Engineer: The surface the binder covers is a patch of neighbouring strands edged by loops, on a Siphovirus-type tail component from Bacilli. It mixes small polar residues, a few greasy ones and charges of both signs.

Target sequence: MNEVFFDGMASFGDWGLYLTSLTIDAPKPKEIYVEIPNGDGALDLTEALTGEVHYESRPFEAVFAIKPETYSVDLERWLIGYLNGKQRTIRTKEEPGYYLVGRCATSLKNDGVLAVLTVKATCKPWKYKNDVTAINMTIGASGTLTINLTNERKRVIPTITASAAVTVVFNGQTISVNAGTQRLTNIALSYGDNVMTITGAESTTVLFEYQEGAL

The binder is a 64-residue minibinder, and its starting sequence is the first baseline.

Starting binder: GRRRVYDPDEGEDFEFDEDDEEASELYEVYQLIQRSKDVSKKTKRSFRKQFREAAEEALLAAQQ

The two are predicted to dock like this:
Amino acid sequence: MNEVFFDGMASFGDWGLYLTSLTIDAPKPKEIYVEIPNGDGALDLTEALTGEVHYESRPFEAVFAIKPETYSVDLERWLIGYLNGKQRTIRTKEEPGYYLVGRCATSLKNDGVLAVLTVKATCKPWKYKNDVTAINMTIGASGTLTINLTNERKRVIPTITASAAVTVVFNGQTISVNAGTQRLTNIALSYGDNVMTITGAESTTVLFEYQEGAL
Amino acid sequence: GRRRVYDPDEGEDFEFDEDDEEASELYEVYQLIQRSKDVSKKTKRSFRKQFREAAEEALLAAQQ
Repeated sequence: MNEVFFDGMASFGDWGLYLTSLTIDAPKPKEIYVEIPNGDGALDLTEALTGEVHYESRPFEAVFAIKPETYSVDLERWLIGYLNGKQRTIRTKEEPGYYLVGRCATSLKNDGVLAVLTVKATCKPWKYKNDVTAINMTIGASGTLTINLTNERKRVIPTITASAAVTVVFNGQTISVNAGTQRLTNIALSYGDNVMTITGAESTTVLFEYQEGAL
Repeated sequence: GRRRVYDPDEGEDFEFDEDDEEASELYEVYQLIQRSKDVSKKTKRSFRKQFREAAEEALLAAQQ
């Protein structure tokens, strides 16, 4: 059976609901245009403030049919209590390996023949990968190593845990990384390949952790 | 056996295997959805496509 998972509750497996319609829209970009007082057209400032496009919330809608023999007032009460007004992680078979984060709103109608549950969610615009990406390395005898951190479309600042201070060369900048755990705004991963050179004492460990996301 | 279902969106019939439990269960739900006044035309069309796809998958699996 086709189904939707809300934080680990399966719409068919746990509730007996039949997924009738599923709509996951692309989020709209937040575009910014400013008129040029004495010039032609308008300036496109969409990326001017942060260097990247930002997005509106992602609409999600699932419609479920409930057979009369499955429907009960207790089931309805449970479904509304679990979903209505709640933020849930949402997984579907259409987007394997990813989840959405959305605040749900429910509507249930019952005409005595069939009950219909509609779940709408206002989701964060990104689809998040199920697993946090973790890249661990150890500096060898040469004191220098070159790594590639691959990343999906969502720009992300990794959490960096170093056993001792290291120097990172990235995007033409030389960056000092202290021992311990930190996030550095000048080490931000773009879409695709992010190649950097790490220099430090032999046996120093460096762990990069980041939550990848896609549109 | 096999049962024919008229698809008003395509103007043709399609079939499902009545001996396939999932397809038969979906057909029962399909009938309820099509009769419901609380389900939009868009949602009725969406479930019809879902049912037709499941029916075709079941028939293909039976060929193996």

What meets what?

Analyst: Two binder helices and the loop between them do the work. On the first helix, Glu22, Glu25 and Leu26 sit near the target's Met1, Glu28 pairs with its Lys67, and Leu32 and Ile33 reach Leu114, Thr20 and Ala65. On the second, Thr43, Phe47 and Gln50 line up along the strand running from Leu19 to Ser21. Every structure and every binding effect we discuss here is computed; nothing has been measured in a laboratory.

Engineer: Start in the binder's loop. Asp38 rests against the target's Lys109 but also lies close to Asp111, a like charge. Would D38L be predicted to tighten or loosen the grip on the target?

Analyst: Tighten it, according to the prediction, so D38L joins the baseline. Leu38 now touches Lys109, Asn110, Asp111 and Val116, while Ser36 and the backbone of Lys37 each gain a hydrogen bond to Asp111. A likely reason is that a nonpolar side chain removes the repulsion from Asp111 and suits Val116.

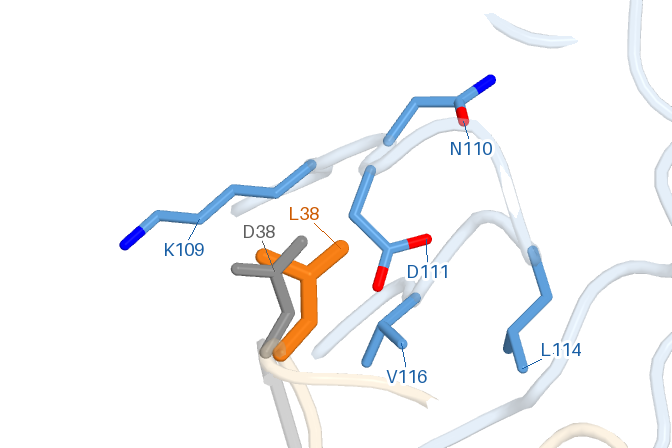
Close-up of D38L, with the old side chain in gray, the new one in orange, and the target's Lys109, Asn110, Asp111, Leu114 and Val116 in blue. In every panel, a dashed line is a polar contact in that particular model; the text goes by what most predictions agree on, which may be fewer bonds.

Engineer: The next round makes three replacements together: E25N, L26V and K37Q. Glu25 and Leu26, on the first helix, both contact the target's Met1, and Lys37, in the loop, bonds to Asp111 through its backbone. Which better describes the predicted variant: a stronger binder than the baseline, or a weaker one?

Analyst: A much weaker one, by prediction, and the baseline stays put. The model finds no reliable placement for this variant, so there are no new contacts to read. With three changes made at once, the blame can't be assigned to any one of them.

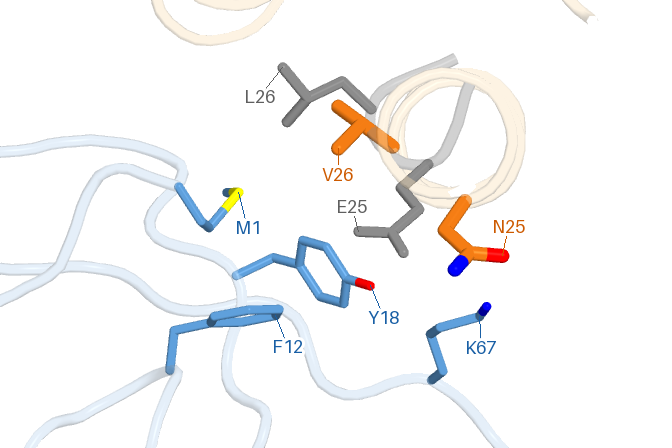
Close-up of E25N and L26V, with the target's Met1, Phe12, Tyr18 and Lys67.

Engineer: Now K42F, at the start of the second helix. Lys42 has no steady contact with the target. Is predicted binding gained or reduced?

Analyst: Gained, so K42F is carried forward alongside D38L. The new contacts are modest: Phe42 only grazes Ser21 and Thr23, while Glu25 loses its firm contact with Met1 and Thr43 loses Ser21. Perhaps the broad aromatic ring covers this edge of the strands better than a flexible, charged lysine, but such light contacts explain the gain only in part.

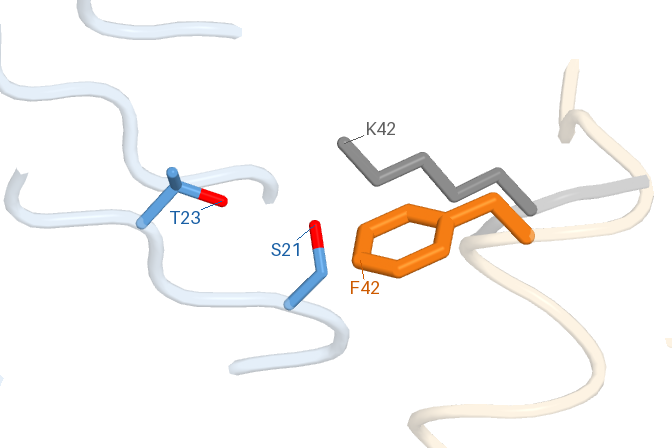
Close-up of K42F, with the target's Ser21 and Thr23.

Engineer: Back to the first helix. In the current baseline Glu25 makes only light contact with the target's Met1, Phe12 and Tyr18. I wonder if you could help me understand the predicted effect of E25V on how well the binder recognises the target.

Analyst: Recognition is expected to suffer, and Glu25 stays. Yet Val25 sits more firmly against Tyr18, Thr43 gains Ser21 and Val63, and Phe47 gains a backbone hydrogen bond with Thr20. The one listed loss is Val29's contact with Lys67. On balance, the contacts don't explain this result.

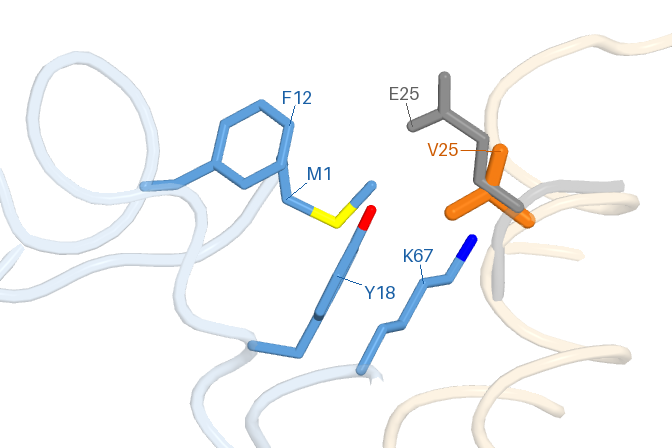
Close-up of E25V, with the target's Met1, Phe12, Tyr18 and Lys67.

Engineer: Position 42 again, this time F42A. The phenylalanine there lightly touches Ser21 and Thr23. Would this variant be predicted to bind the target less well than the baseline?

Analyst: Yes, less well, so Phe42 is kept. Ala42 has no steady contact with the target. Thr43 picks up Ser21, but Glu28 loses its packing against Lys67. The simplest inference is size: alanine is too short to replace the ring's coverage.

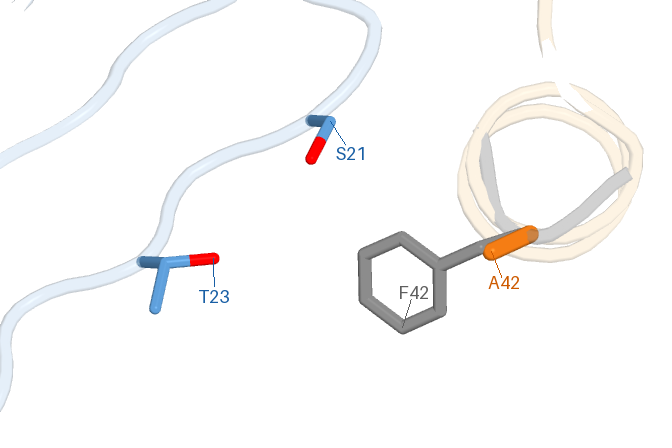
Close-up of F42A, with the target's Ser21 and Thr23.

Engineer: What about L38D, which puts the original aspartate back in the loop? Leu38 touches the target's Lys109, Asn110, Asp111 and Val116. What is it predicted to do to the strength of the complex?

Analyst: It weakens it, in the prediction, and Leu38 remains. Asp38 keeps Lys109 but again sits near the like charge of Asp111, and Ser36 loses its hydrogen bond to that same residue. Val39 and Thr43 gain contacts, evidently without making up the difference. This mirrors the first round, and charge repulsion is again the likely reason.

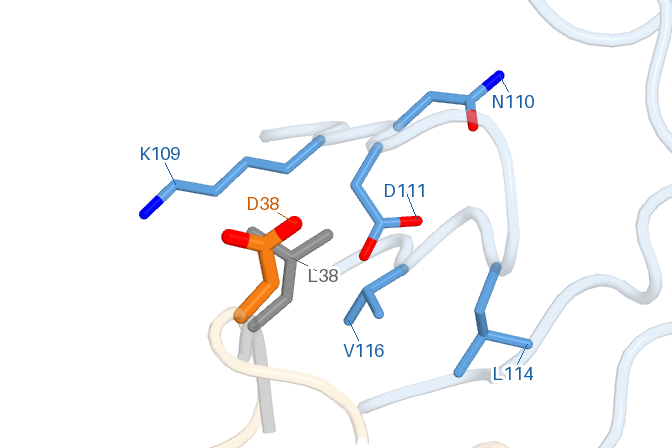
Close-up of L38D, with the target's Lys109, Asn110, Asp111, Leu114 and Val116.

Engineer: Another replacement at position 42: F42E, a negative charge where the ring brushes Ser21 and Thr23. Would it be expected to tighten or loosen the grip on the target?

Analyst: Loosen it, by prediction, so the baseline is unchanged. Glu42 finds no steady contact with the target, although Thr43 gains Ser21. A charged chain probably has little to pair with beside a serine and a threonine, and the aromatic surface is gone.

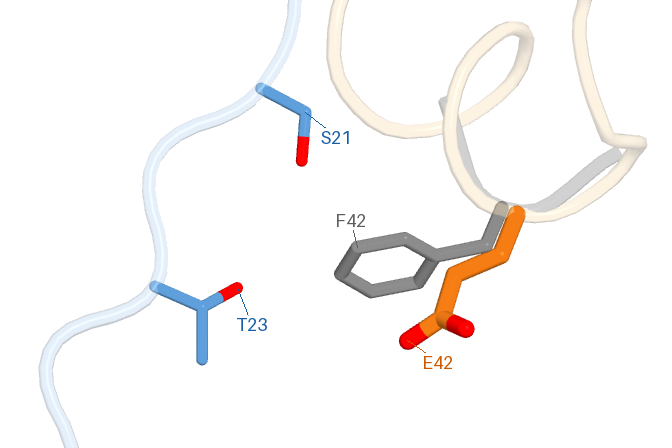
Close-up of F42E, with the target's Ser21 and Thr23.

Engineer: Further along the second helix, Ala54 has no steady contact with the target. Which better describes the predicted A54V variant: a stronger binder than the baseline, or a weaker one?

Analyst: A stronger one, as modelled, and A54V is carried forward with D38L and K42F. Val54 doesn't touch the target either, and no other contact changes are listed. The interface therefore doesn't explain the gain; any benefit may come from within the binder itself, but that is a guess.

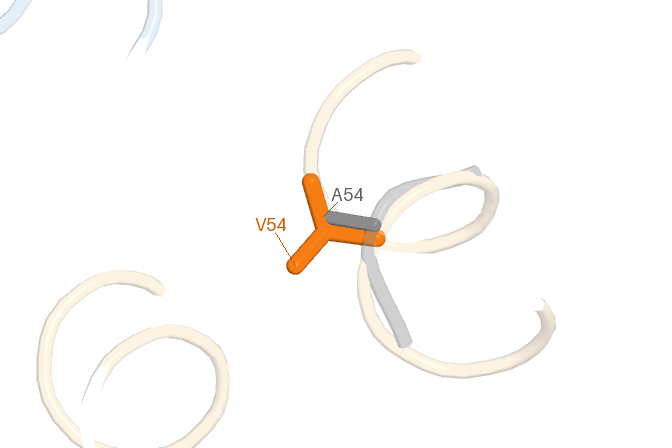
Close-up of A54V, where no target residue is close enough to be drawn.

Engineer: Tyr6, on the binder's short strand, is also away from the target. Is predicted binding gained or reduced with Y6R?

Analyst: Neither; it's about unchanged, and Tyr6 stays. Arg6 makes no steady contact with the target. Ile33 loses its contact with Ala65, with no visible cost. A position this remote probably has little direct say in binding.

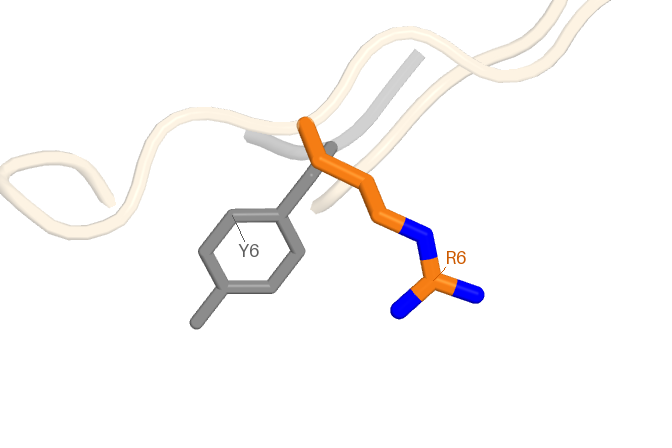
Close-up of Y6R, where no target residue is close enough to be drawn.

Engineer: Leu32, late in the first helix, lightly touches the target's Lys67, Pro68, Val113 and Leu114. Help me understand the predicted effect of L32H on how well the binder recognises the target.

Analyst: Recognition is predicted to suffer badly, so Leu32 is kept. On paper His32 looks busy: it rests against Pro68 and Leu114 and hydrogen-bonds to the backbone of Val113, while Leu26 gains Tyr18. Counting contacts would mislead here. One plausible reading is that a polar ring is a poor match for a patch made largely of proline, valine and leucine.

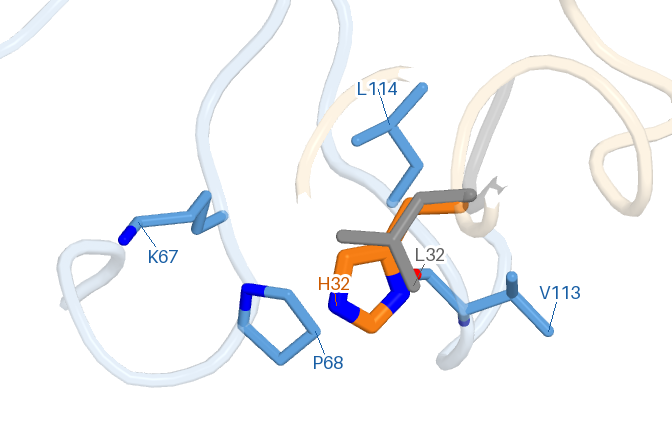
Close-up of L32H, with the target's Lys67, Pro68, Val113 and Leu114.

Engineer: This round combines Y30F, I33M and T43D. Tyr30 has no steady contact with the target, Ile33 sits against Thr20 and Ala65, and Thr43 sits against Thr20. Would the variant be predicted to bind less well than the baseline?

Analyst: No, it is predicted to bind better, and all three replacements are carried forward. Phe30 still touches nothing on the target, and Met33 keeps Thr20 but not Ala65. Asp43 hydrogen-bonds to Ser21 and contacts Val63. Elsewhere, Ser36 reaches Val113, Phe42 settles against Ser21, and Gln50 bonds to the backbone of Thr20. An acid beside a serine is sensible polar pairing, but since the three arrive together, none can claim the gain.

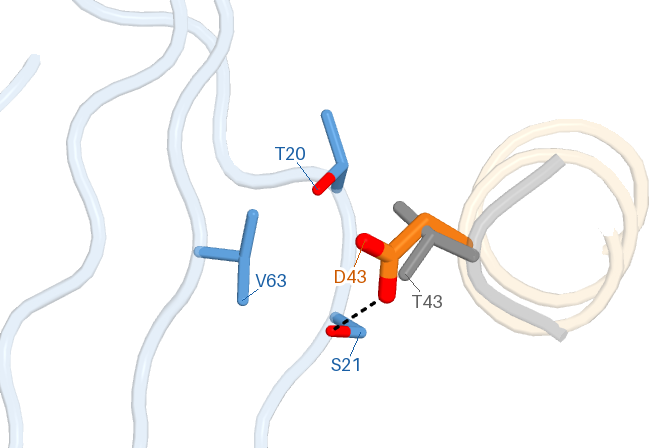
Close-up of T43D, with the target's Thr20, Ser21 and Val63.

Engineer: Ser36, in the binder's loop, hydrogen-bonds to the target's Asp111 and touches Val113 and Leu114. What is S36G predicted to do to the strength of the complex?

Analyst: It weakens it, by prediction, so Ser36 stays. Gly36 merely brushes Asp111 and Val113. Leu26 gains Tyr18, but Gln50 loses its hydrogen bonds to Asn2 and to the backbone of Thr20. Glycine has no side chain to offer Asp111, which is probably a good part of the loss.

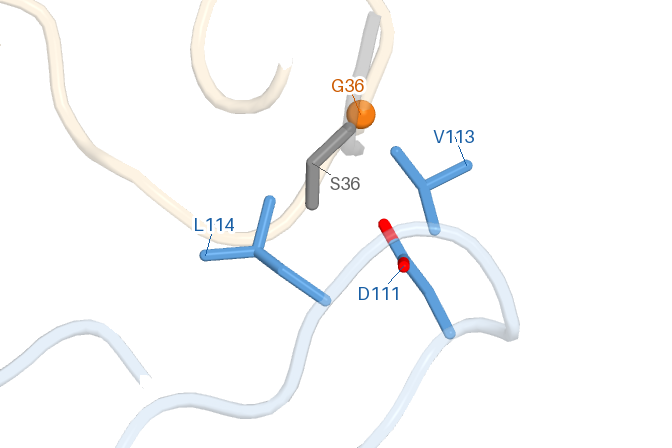
Close-up of S36G, with the target's Asp111, Val113 and Leu114.

Engineer: Leu26, on the first helix, rests against the target's Met1. Would L26Y be expected to tighten or loosen the grip on the target?

Analyst: Neither, likely; the prediction is about level, and Leu26 remains. Tyr26 rests against Met1 just as leucine does. Presumably either side chain is large enough, and nonpolar enough over most of its surface, to cover that methionine.

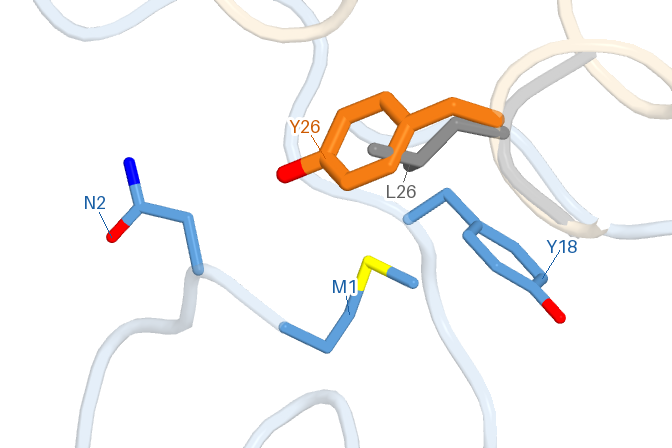
Close-up of L26Y, with the target's Met1, Asn2 and Tyr18.

Engineer: Three at once again: E25L, L32V and F42I. Glu25 contacts the target's Met1, Leu32 contacts Leu114, and Phe42 contacts Ser21. Is the predicted variant a stronger binder than the baseline, or a weaker one?

Analyst: Far weaker, in the prediction, and none of the three is kept. No dependable pose emerges, so there are no contacts to compare. This round alone can't say which replacement does the harm.

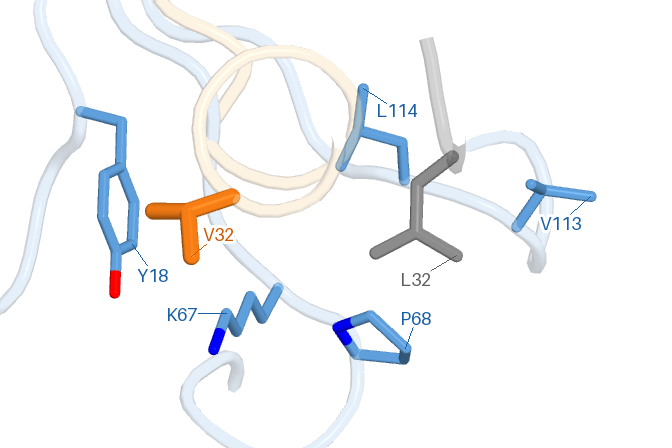
Close-up of L32V, the variant laid onto the earlier design's pose, with the target's Tyr18, Lys67, Pro68, Val113 and Leu114.

Engineer: Then take E25L by itself, with Glu25 still resting against Met1 in the baseline. Is predicted binding gained or reduced?

Analyst: Sharply reduced, so Glu25 stays. Once more the model can't place the variant with any confidence. E25L on its own is therefore enough for a large predicted loss, though L32V and F42I remain untested singly. Together with E25V, this suggests the position prefers its charged, polar side chain to a greasy one, without showing why.

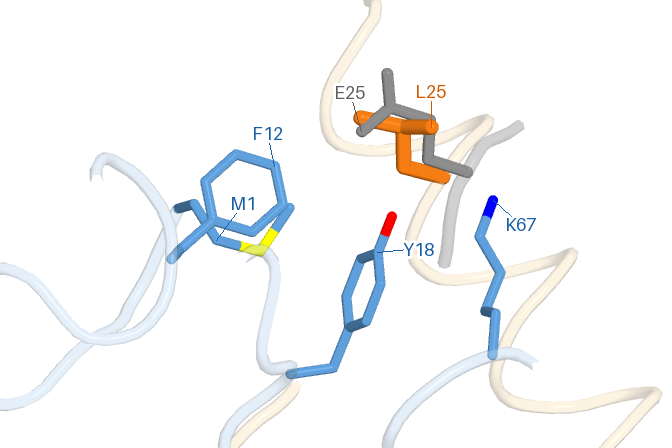
Close-up of E25L, with the target's Met1, Phe12, Tyr18 and Lys67.

Engineer: Leu26 sits against Met1, and tyrosine is already covered there. How about trimming it, with L26A: what is the predicted effect on recognition?

Analyst: Recognition is predicted to suffer, and Leu26 is kept. Ala26 still touches Met1, and Phe47 and Gln50 move onto Met1 as well, with Phe47 also reaching Tyr18. However, Gln50 gives up its hydrogen bonds to Asn2 and the backbone of Thr20. Alanine is probably too small to fill the space that leucine or tyrosine can.

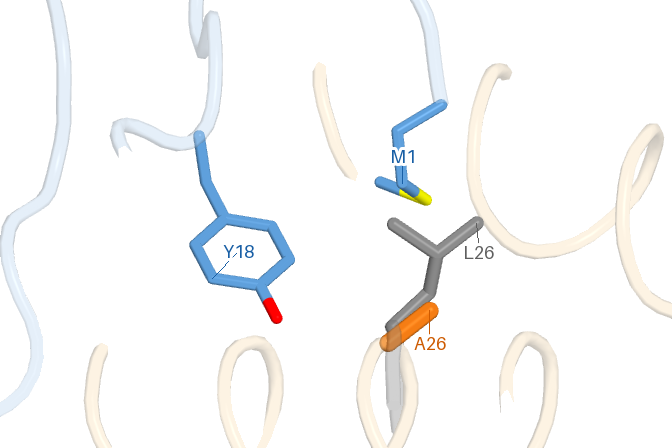
Close-up of L26A, with the target's Met1 and Tyr18.

Engineer: And L38Y, in the loop, where Leu38 touches Lys109, Asn110, Asp111 and Val116? Would that variant be predicted to bind less well than the baseline?

Analyst: Yes, far less well, so Leu38 stays. The variant has no trustworthy pose, which leaves no contacts to explain the drop. Tyrosine's extra bulk is one possible cause.

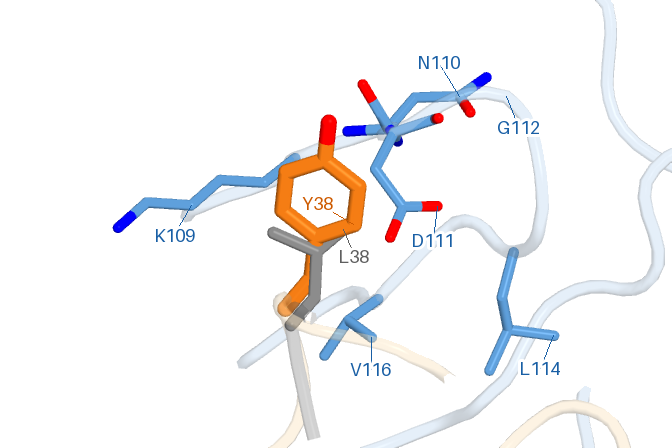
Close-up of L38Y, the variant laid onto the earlier design's pose, with the target's Lys109, Asn110, Asp111, Gly112, Leu114 and Val116.

Engineer: Which design comes out best overall, then?

Analyst: The baseline from the round that added Y30F, I33M and T43D. It also carries D38L, K42F and A54V, and it is predicted to bind far better than the starting design.

Final binder: GRRRVYDPDEGEDFEFDEDDEEASELYEVFQLMQRSKLVSKFDKRSFRKQFREVAEEALLAAQQ

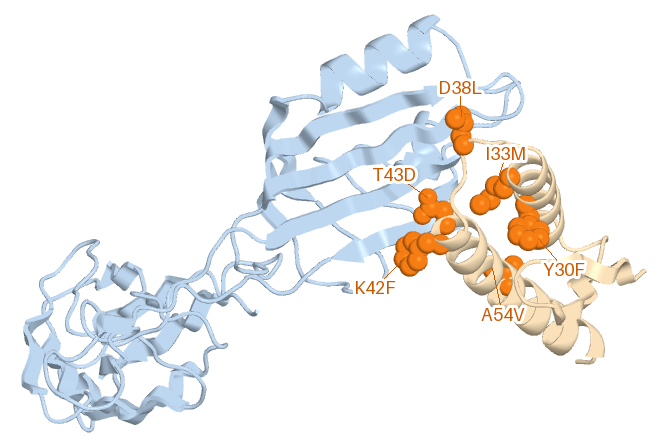
The whole final complex, target in pale blue and binder in pale orange, with the side chains that differ from the start shown as orange spheres.

Engineer: So what does this target want from a binder?

Analyst: In the loop, the predictions favor a mid-sized nonpolar residue at 38, where leucine beats both aspartate, which crowds Asp111, and tyrosine. Next to it, serine at 36 is worth keeping for its hydrogen bond to Asp111. On the first helix, they favor glutamate at 25 over valine or leucine, a sizeable side chain at 26 to cover Met1, and leucine rather than histidine at 32, facing Leu114.

On the second helix, an aromatic at 42 is favored over lysine, alanine or glutamate, beside Ser21. Aspartate at 43 looks promising for its bond to Ser21, but it is only seen alongside Y30F and I33M. Gln50, bonded to Asn2 and to the backbone of Leu19 and Thr20, is never varied, though those bonds to Asn2 and Thr20 vanish in two of the weaker variants.

What to avoid is a negative charge near Asp111, greasy replacements at 25, and shrinking the side chains at 26, 36 or 42. Two cautions remain: A54V helps in the prediction without touching the target, and L32H fails despite good-looking contacts, so the contact picture is a guide rather than a verdict.